# Mutations in a nanobody against a Bacillaceae transmembrane secretion effector

The target is a transmembrane secretion effector from Bacillaceae: MQKKIHIFIEYKIAAGKEQRYRQLMEETAQALDALGASSFQWLEAVDQDRLYVEMFELESLSVYHTVKEARRSKNHPVFGKLDECLEGGLDHLHCWGFVSKNDELEEKLGGT

The starting nanobody, numbered sequentially along its chain, is: DVQLVESGGGLVQAGGSLRLSCAASGFTFSDYPMYWGRQAPGKGREWVSGINPDSTRIAYASSVKGRFTISRDNAKNTLYLQMNNLKPEDTALYYCARYPGPGEKFDAADYWGQGTQVTVSS

This is the structural model for those sequences.
Amino acid sequence: MQKKIHIFIEYKIAAGKEQRYRQLMEETAQALDALGASSFQWLEAVDQDRLYVEMFELESLSVYHTVKEARRSKNHPVFGKLDECLEGGLDHLHCWGFVSKNDELEEKLGGT
Amino acid sequence: DVQLVESGGGLVQAGGSLRLSCAASGFTFSDYPMYWGRQAPGKGREWVSGINPDSTRIAYASSVKGRFTISRDNAKNTLYLQMNNLKPEDTALYYCARYPGPGEKFDAADYWGQGTQVTVSS
Repeated sequence: MQKKIHIFIEYKIAAGKEQRYRQLMEETAQALDALGASSFQWLEAVDQDRLYVEMFELESLSVYHTVKEARRSKNHPVFGKLDECLEGGLDHLHCWGFVSKNDELEEKLGGT
Repeated sequence: DVQLVESGGGLVQAGGSLRLSCAASGFTFSDYPMYWGRQAPGKGREWVSGINPDSTRIAYASSVKGRFTISRDNAKNTLYLQMNNLKPEDTALYYCARYPGPGEKFDAADYWGQGTQVTVSS
């Protein structure tokens, strides 16, 4: 049984590209959904202008590697469009995967 | 070698239907998520629909949702797109695509077929 991978994606949007970026995000979320993304969150930083975060869950490490590669592909017809919007292009899209430690914490607190 | 061959395109009147097929070879089809894209004359490529390996996750572009249905038959190494209620703005070269696999170069292009032309007359 594979553990879920929690995804954190961070990038900054170039000045003047915010409207275009927002137009792209519906189809970006749809394409992620087809790759198995669930619990999608689209966040704007409160501490920095034009800094955005995407958070979601994937079913396996293998799917995480596929998504990580796809999100940085300039040739992908959805994900590649972000290259024109990102400060520094897709090379500055940062993507990390995490496994939850909540079960370990719950055991220490006498929970379930 | 990865090969993707699309078929089923043609000329159809608005409101009509077509079913596209994509025959895959040269890789383990059942391990890969797949998508359909399209490119209209003078425009960039547009993602149309995607499907994961076991068909439990499917998504559509807003412009086609409710009219198009993606499916796959892993036993036949074939991806499908059923297109109903076609509109002139659906006119495009339609292609199927495979994502790069684990361990392939990070910025390698997705693998695409040559495409099949769909033309919807008004």

All structures and binding effects described here are computed predictions, not measurements.

1. The first variant changes Pro102 to Arg in the nanobody's CDR3, where the proline only grazes the target's Ser62. Predicted affinity is far lower, and the starting design remains the running best. The variant has no reliable binding pose. Since the proline makes so little contact, its value may lie in stiffening the loop.

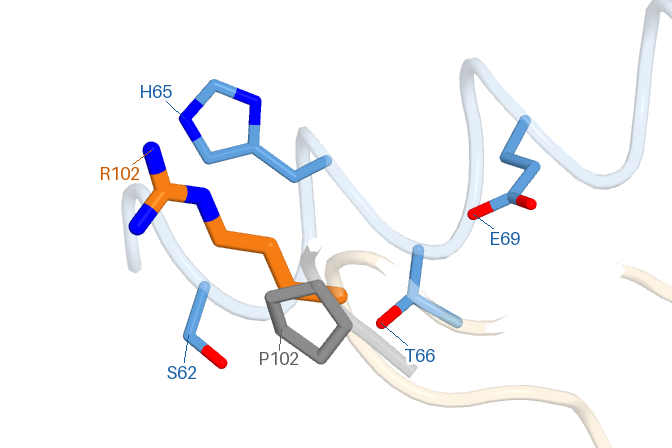
Pro102 to Arg near target Ser62, His65, Thr66 and Glu69, with the old side chain gray, the new one orange and target residues blue. Each close-up shows one of several predicted models, with close polar atoms joined by dashes; the description keeps to bonds found in a majority of the models.

2. Next door, Gly101 to Lys replaces a residue in light contact with the target's Glu69. The calculation disfavors it and cannot place the nanobody with confidence. A lysine might have paired with the glutamate, but the loop perhaps needs glycine's small size or backbone freedom more.

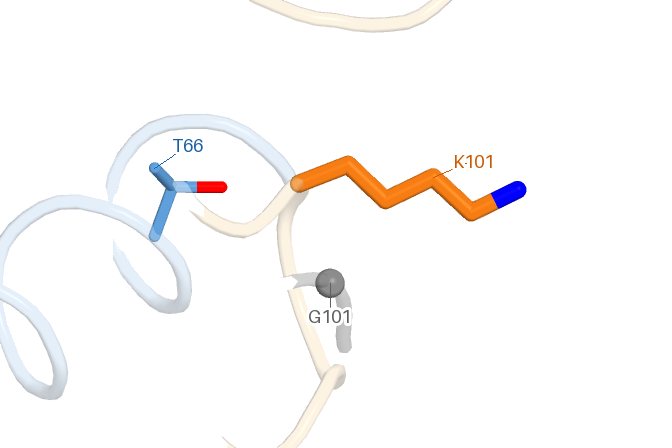
Gly101 to Lys, overlaid on the earlier pose, beside target Thr66.

3. Phe106 to Arg exchanges a CDR3 ring that rests against the target's Glu69 for a positive charge. The modelled interaction gets much weaker, and no dependable pose emerges. A possible salt bridge seems to be a poor substitute for an aromatic packing surface here.

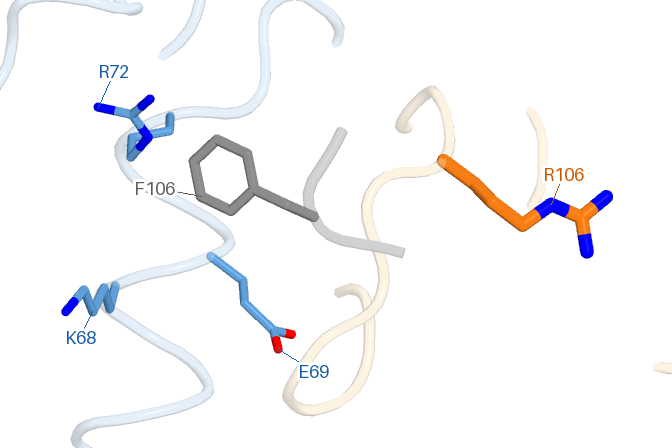
Phe106 to Arg, overlaid on the earlier pose, with target Lys68, Glu69 and Arg72.

4. Phe106 to Trp replaces the same ring, lying against target Glu69, with an indole. Predicted affinity is far higher, and this variant becomes the running best. Trp106 lies against the target's Ala70, Ser73 and His76, and its backbone hydrogen-bonds to Ser73, while the nanobody's Pro100 picks up packing against Glu69. The larger ring probably fits better where the target's helix gives way to a loop.

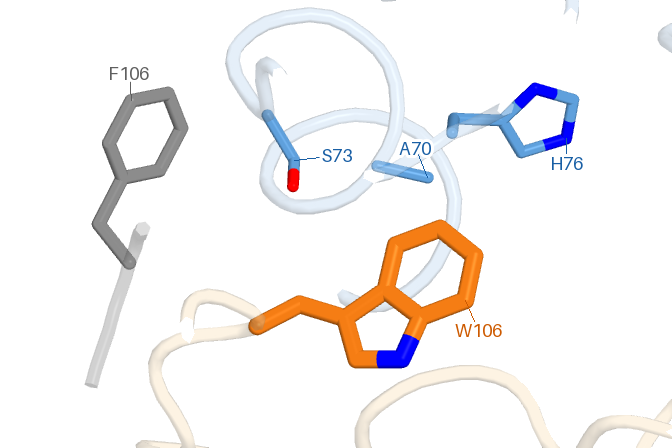
Phe106 to Trp with target Ala70, Ser73 and His76, the old binder overlaid on the new pose.

5. With Trp106 carried forward, this variant combines Arg57 to Tyr in CDR2 with Tyr99 to Glu and Asp107 to Leu in CDR3. Arg57 forms a salt bridge with target Asp33 and hydrogen-bonds to the backbone of Gly36 and Ala37. Tyr99 contacts target Leu35, Thr66, Ala70 and His76, hydrogen-bonding to the histidine, while Asp107 brushes target Ser73 and Asn75. The combination is strongly disfavored by the calculation and gives no trustworthy pose. Losing the arginine's polar network is a plausible cause, but the three effects cannot be separated.

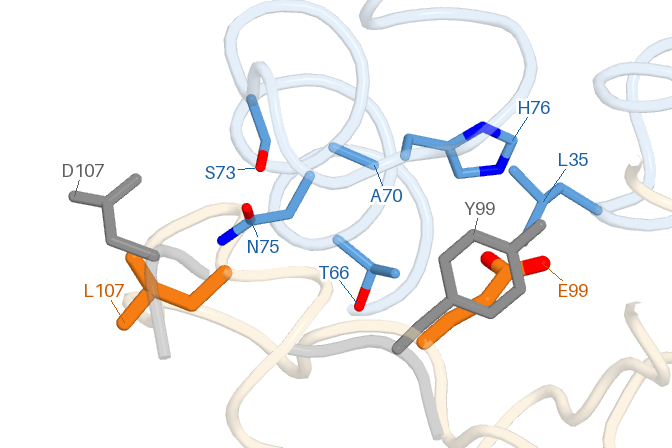
Tyr99 to Glu and Asp107 to Leu, overlaid on the earlier pose, with target Leu35, Thr66, Ala70, Ser73, Asn75 and His76.

6. Tyr99 to Asn, made alone, shortens the side chain that spans the target's Leu35, Thr66, Ala70 and His76. The result is a much weaker modelled interaction, with the binding geometry left uncertain. Asparagine can form hydrogen bonds, but it may be too short to reach His76 while also touching Leu35.

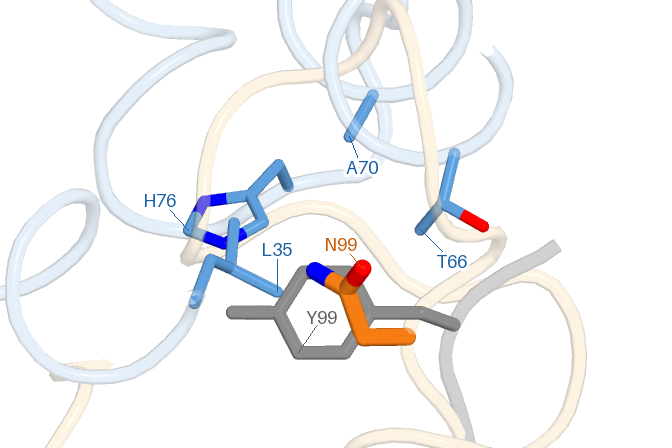
Tyr99 to Asn, overlaid on the earlier pose, with target Leu35, Thr66, Ala70 and His76.

7. Ala109 to Ser adds a hydroxyl to a CDR3 residue that has no consistent contact with the target. Predicted affinity comes out far lower. The serine does not engage the target either, yet the nanobody's Arg57 loses its hydrogen bond to the backbone of target Gly36, and its Ser62 loses those to target Glu26 and Gln30. Local contacts do not explain this, though a change in how CDR3 sits could shift the whole nanobody.

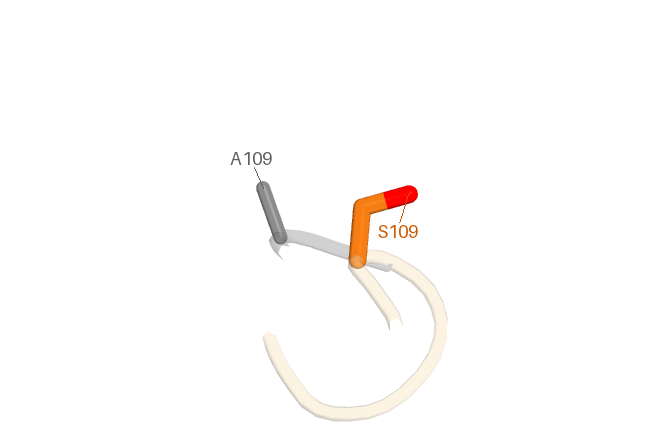
Ala109 to Ser, with no target residue near enough to draw.

8. Arg57 to Ser, Pro100 to His and Asp107 to Gln come together. Arg57 holds target Asp33 and the nearby backbone, and Asp107 skims target Ser73 and Asn75. Pro100 leans on target Glu69 and hydrogen-bonds through its own backbone to Thr66. The calculation strongly disfavors the set and finds no convincing pose. Serine cannot keep the salt bridge, and removing the proline may loosen CDR3, though neither effect is isolated.

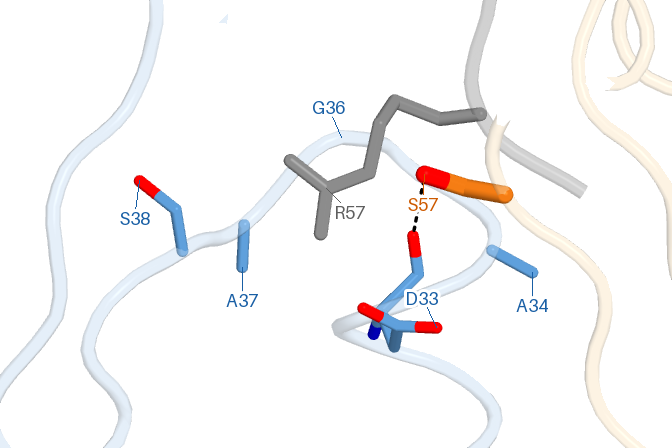
Arg57 to Ser with target Asp33, Ala34, Gly36, Ala37 and Ser38.

9. This variant joins Gly50 to Pro in CDR2 with Tyr99 to Ala and Glu104 to Asp in CDR3. Gly50 and Glu104 make only glancing contact with target Ala34 and Glu69, respectively, whereas Tyr99 packs broadly and bonds to target His76. The modelled interaction becomes far weaker, and the complex is poorly defined. Alanine would give up most of the tyrosine's contacts, but a backbone strained by proline or the shorter acid could also contribute.

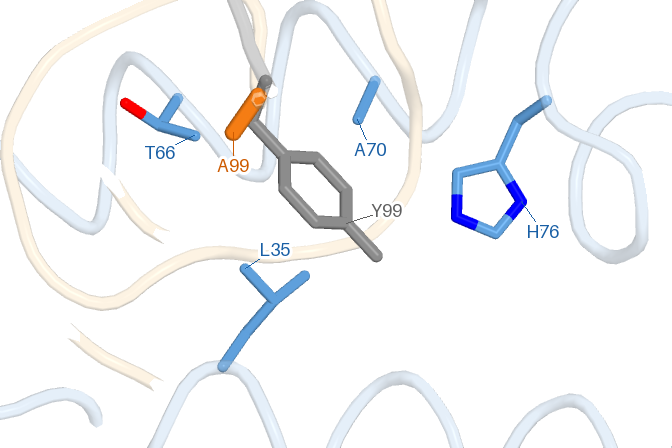
Tyr99 to Ala, overlaid on the earlier pose, with target Leu35, Thr66, Ala70 and His76.

10. Glu104 to Met removes a negative charge from a residue that just reaches the target's Glu69. Predicted affinity is much lower, and no reliable pose is found. Separating two like charges might have been expected to help, so the contacts offer no explanation. The glutamate may instead support the conformation of CDR3.

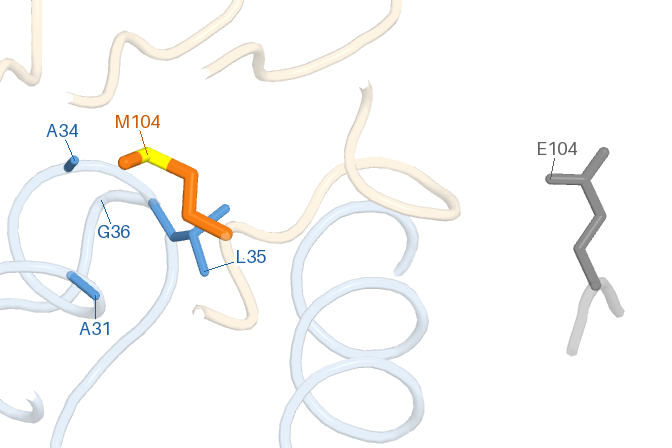
Glu104 to Met, overlaid on the earlier pose, with target Ala31, Ala34, Leu35 and Gly36.

11. Asn52 to Asp in CDR2 accompanies Asp107 to Arg and Ala108 to Ser in CDR3. Asn52 shares a backbone-to-backbone hydrogen bond with target Ala34, Asp107 lightly touches target Ser73 and Asn75, and Ala108 has no regular partner. This variant is heavily disfavored by the calculation. The nanobody adopts a different pose, with Asp52 against target Pro77 and neither Arg107 nor Ser108 steadily engaged. The altered charges may have upset the original orientation, but no single mutation can be blamed.

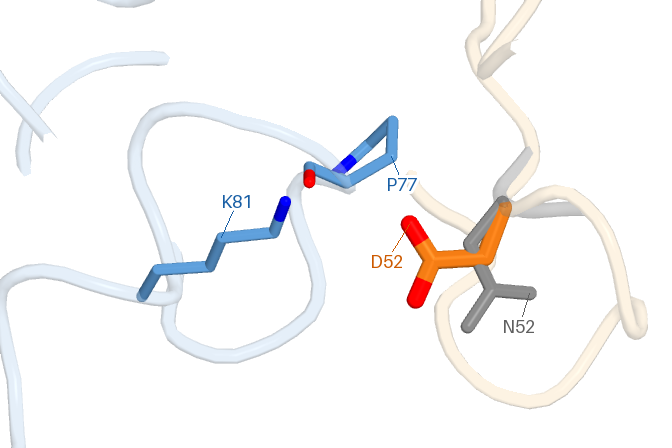
Asn52 to Asp with target Pro77 and Lys81, the old binder overlaid on the new pose.

12. Glu104 to Asn puts a short, neutral amide at the position that grazes target Glu69. The modelled interaction weakens greatly, leaving no credible pose. As both methionine and asparagine fare poorly, the glutamate's charge or its particular shape probably matters, for reasons the contacts do not reveal.

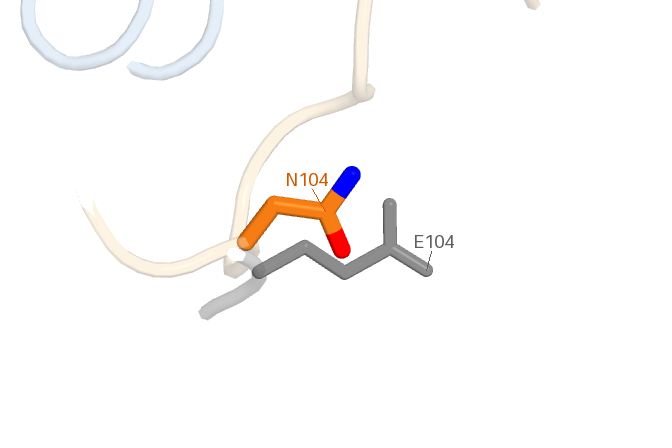
Glu104 to Asn, overlaid on the earlier pose, with no target residue near enough to draw.

13. Arg57 to Val changes only the CDR2 residue that pairs with target Asp33, lies along Ala34 and Gly36, and bonds to the backbone of Gly36 and Ala37. Predicted affinity drops steeply, and the nanobody cannot be placed reliably. The end of a helix typically exposes backbone carbonyls, which suit a long, positive hydrogen-bond donor. Valine presumably lacks both the reach and the chemistry.

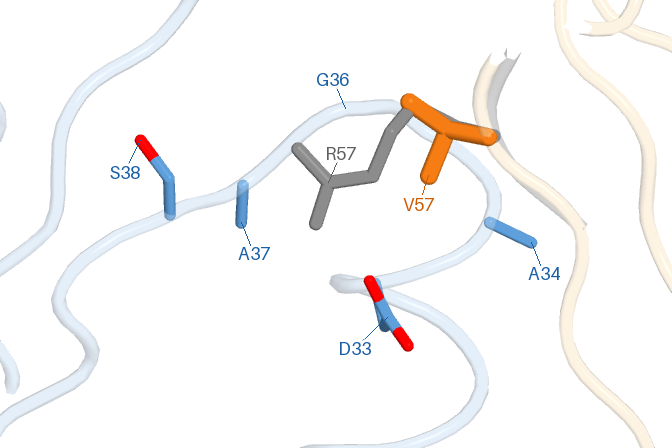
Arg57 to Val, overlaid on the earlier pose, with target Asp33, Ala34, Gly36, Ala37 and Ser38.

14. Arg57 to Glu reverses the charge facing target Asp33 and the backbone of Gly36 and Ala37. The calculation disfavors it by a wide margin and yields no settled pose. Glutamate would probably repel Asp33, and it cannot donate hydrogen bonds to carbonyls.

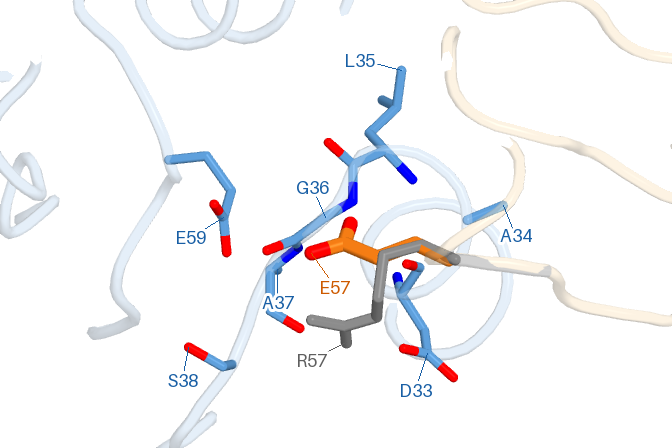
Arg57 to Glu, overlaid on the earlier pose, with target Asp33 through Ser38 and Glu59.

15. Tyr99 to Glu, Trp106 to Tyr and Ala108 to Ser all fall in CDR3. Tyr99 touches target Leu35, Thr66 and Ala70 and bonds to His76. Trp106 sits against target Ala70, Ser73 and His76, and Ala108 makes no lasting contact. The modelled interaction gets stronger, and all three mutations pass into the new running best. Glu99 keeps the Leu35 contact and the His76 hydrogen bond, suggesting that reach and a polar tip can stand in for the ring in this setting. Tyr106 contacts target Glu69, Ser73, Asn75 and His76, with its backbone bonding to Glu69 and Ser73, and Ser108 just reaches Asn75. Elsewhere, the nanobody's Tyr35 trades target Pro77 for Val78, and its Arg45 gains packing against Pro77 and a bond from its backbone to target Lys81. Its Trp47 and Ala59 lose touch with target Pro77 and Gln30, respectively. The gain belongs to the combination, particularly as Glu99 and Ser108 each appeared earlier in a disfavored set.

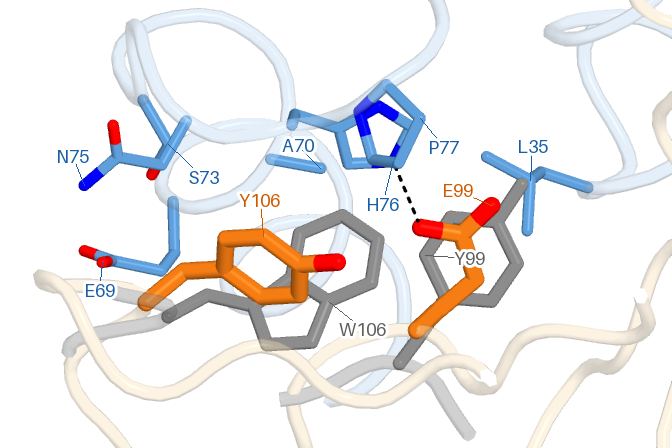
Trp106 to Tyr and Tyr99 to Glu with target Leu35, Glu69, Ala70, Ser73, Asn75, His76 and Pro77.

16. On this background, Ala59 to Asn enlarges a CDR2 residue nestled against the target's Asp33 and Ala34. Predicted affinity is far lower, with no well-defined pose. The alanine lies close to the target helix, where there is probably little room for a larger, polar group.

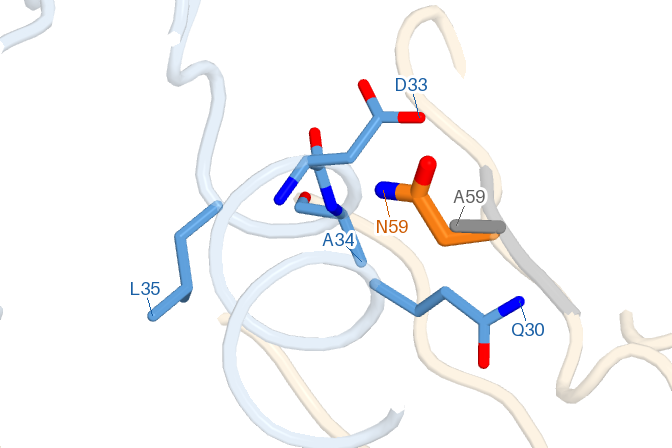
Ala59 to Asn, overlaid on the earlier pose, with target Gln30, Asp33, Ala34 and Leu35.

17. Tyr106 to Phe removes the hydroxyl from the ring that meets target Glu69, Ser73, Asn75 and His76. The mutation is strongly disfavored by the calculation, so tyrosine stays. Phe106 keeps most of those contacts but loses the packing against Glu69 and its backbone bond to Ser73. The nanobody's Trp47 also lets go of target Glu27, and its Tyr35 returns from target Val78 to Pro77. The hydroxyl has no evident hydrogen-bond partner on the target, so it may act by positioning the ring and its loop.

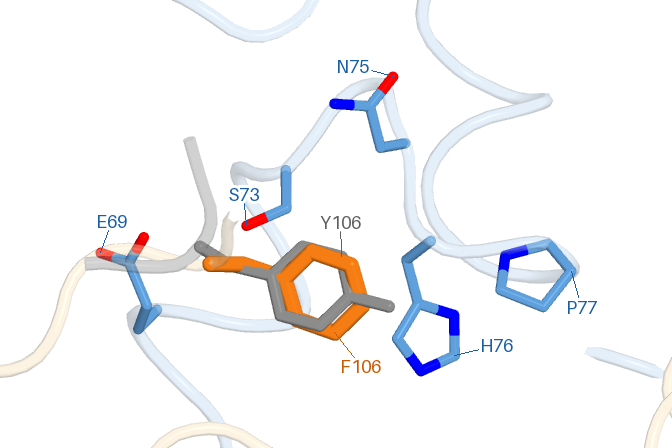
Tyr106 to Phe with target Glu69, Ser73, Asn75, His76 and Pro77.

The best design overall is variant 15, which differs from the start by Tyr99 to Glu, Phe106 to Tyr and Ala108 to Ser. Its predicted affinity is far higher than that of the starting nanobody, and its interface is modelled with moderate confidence.

Its sequence is: DVQLVESGGGLVQAGGSLRLSCAASGFTFSDYPMYWGRQAPGKGREWVSGINPDSTRIAYASSVKGRFTISRDNAKNTLYLQMNNLKPEDTALYYCAREPGPGEKYDSADYWGQGTQVTVSS

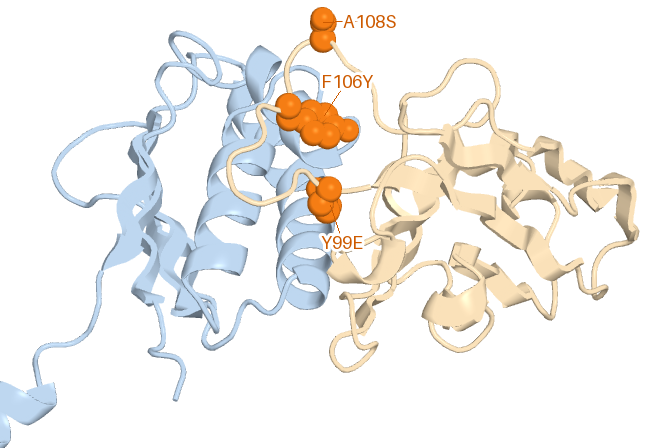
The final complex, with the target pale blue, the nanobody pale orange and side chains that differ from the start as orange spheres.

The predictions favor a binder that grips two neighboring patches of this target. At the helix end around target Asp33 to Ala37, they favor arginine at nanobody position 57, for its salt bridge and hydrogen bonds to the backbone, and a small residue such as alanine at 59. Along target Glu69 to His76, they prefer an aromatic side chain with a polar group at 106, with tryptophan and tyrosine each outranking phenylalanine in its own background. Between the patches, position 99 appears to need enough length to touch target Leu35 and hydrogen-bond to His76. Tyrosine does this, as does glutamate in the company of Tyr106 and Ser108.

The nanobody's framework adds to the modelled interface, with Trp47, Tyr60 and Ser62 along target Glu26 to Ala31, and Arg45, Tyr95 and Trp112 around target Pro77. Its CDR1 contributes Pro33 and Tyr35, although none of these positions is varied here.

The calculation argues against valine or an acid at 57, a short side chain at 99 and arginine at 106. It also favors leaving Gly101, Pro102, Glu104 and Ala109 alone. These CDR3 residues make little or no contact with the target, yet each single substitution tried lowers predicted affinity, possibly because they shape the loop that does the binding.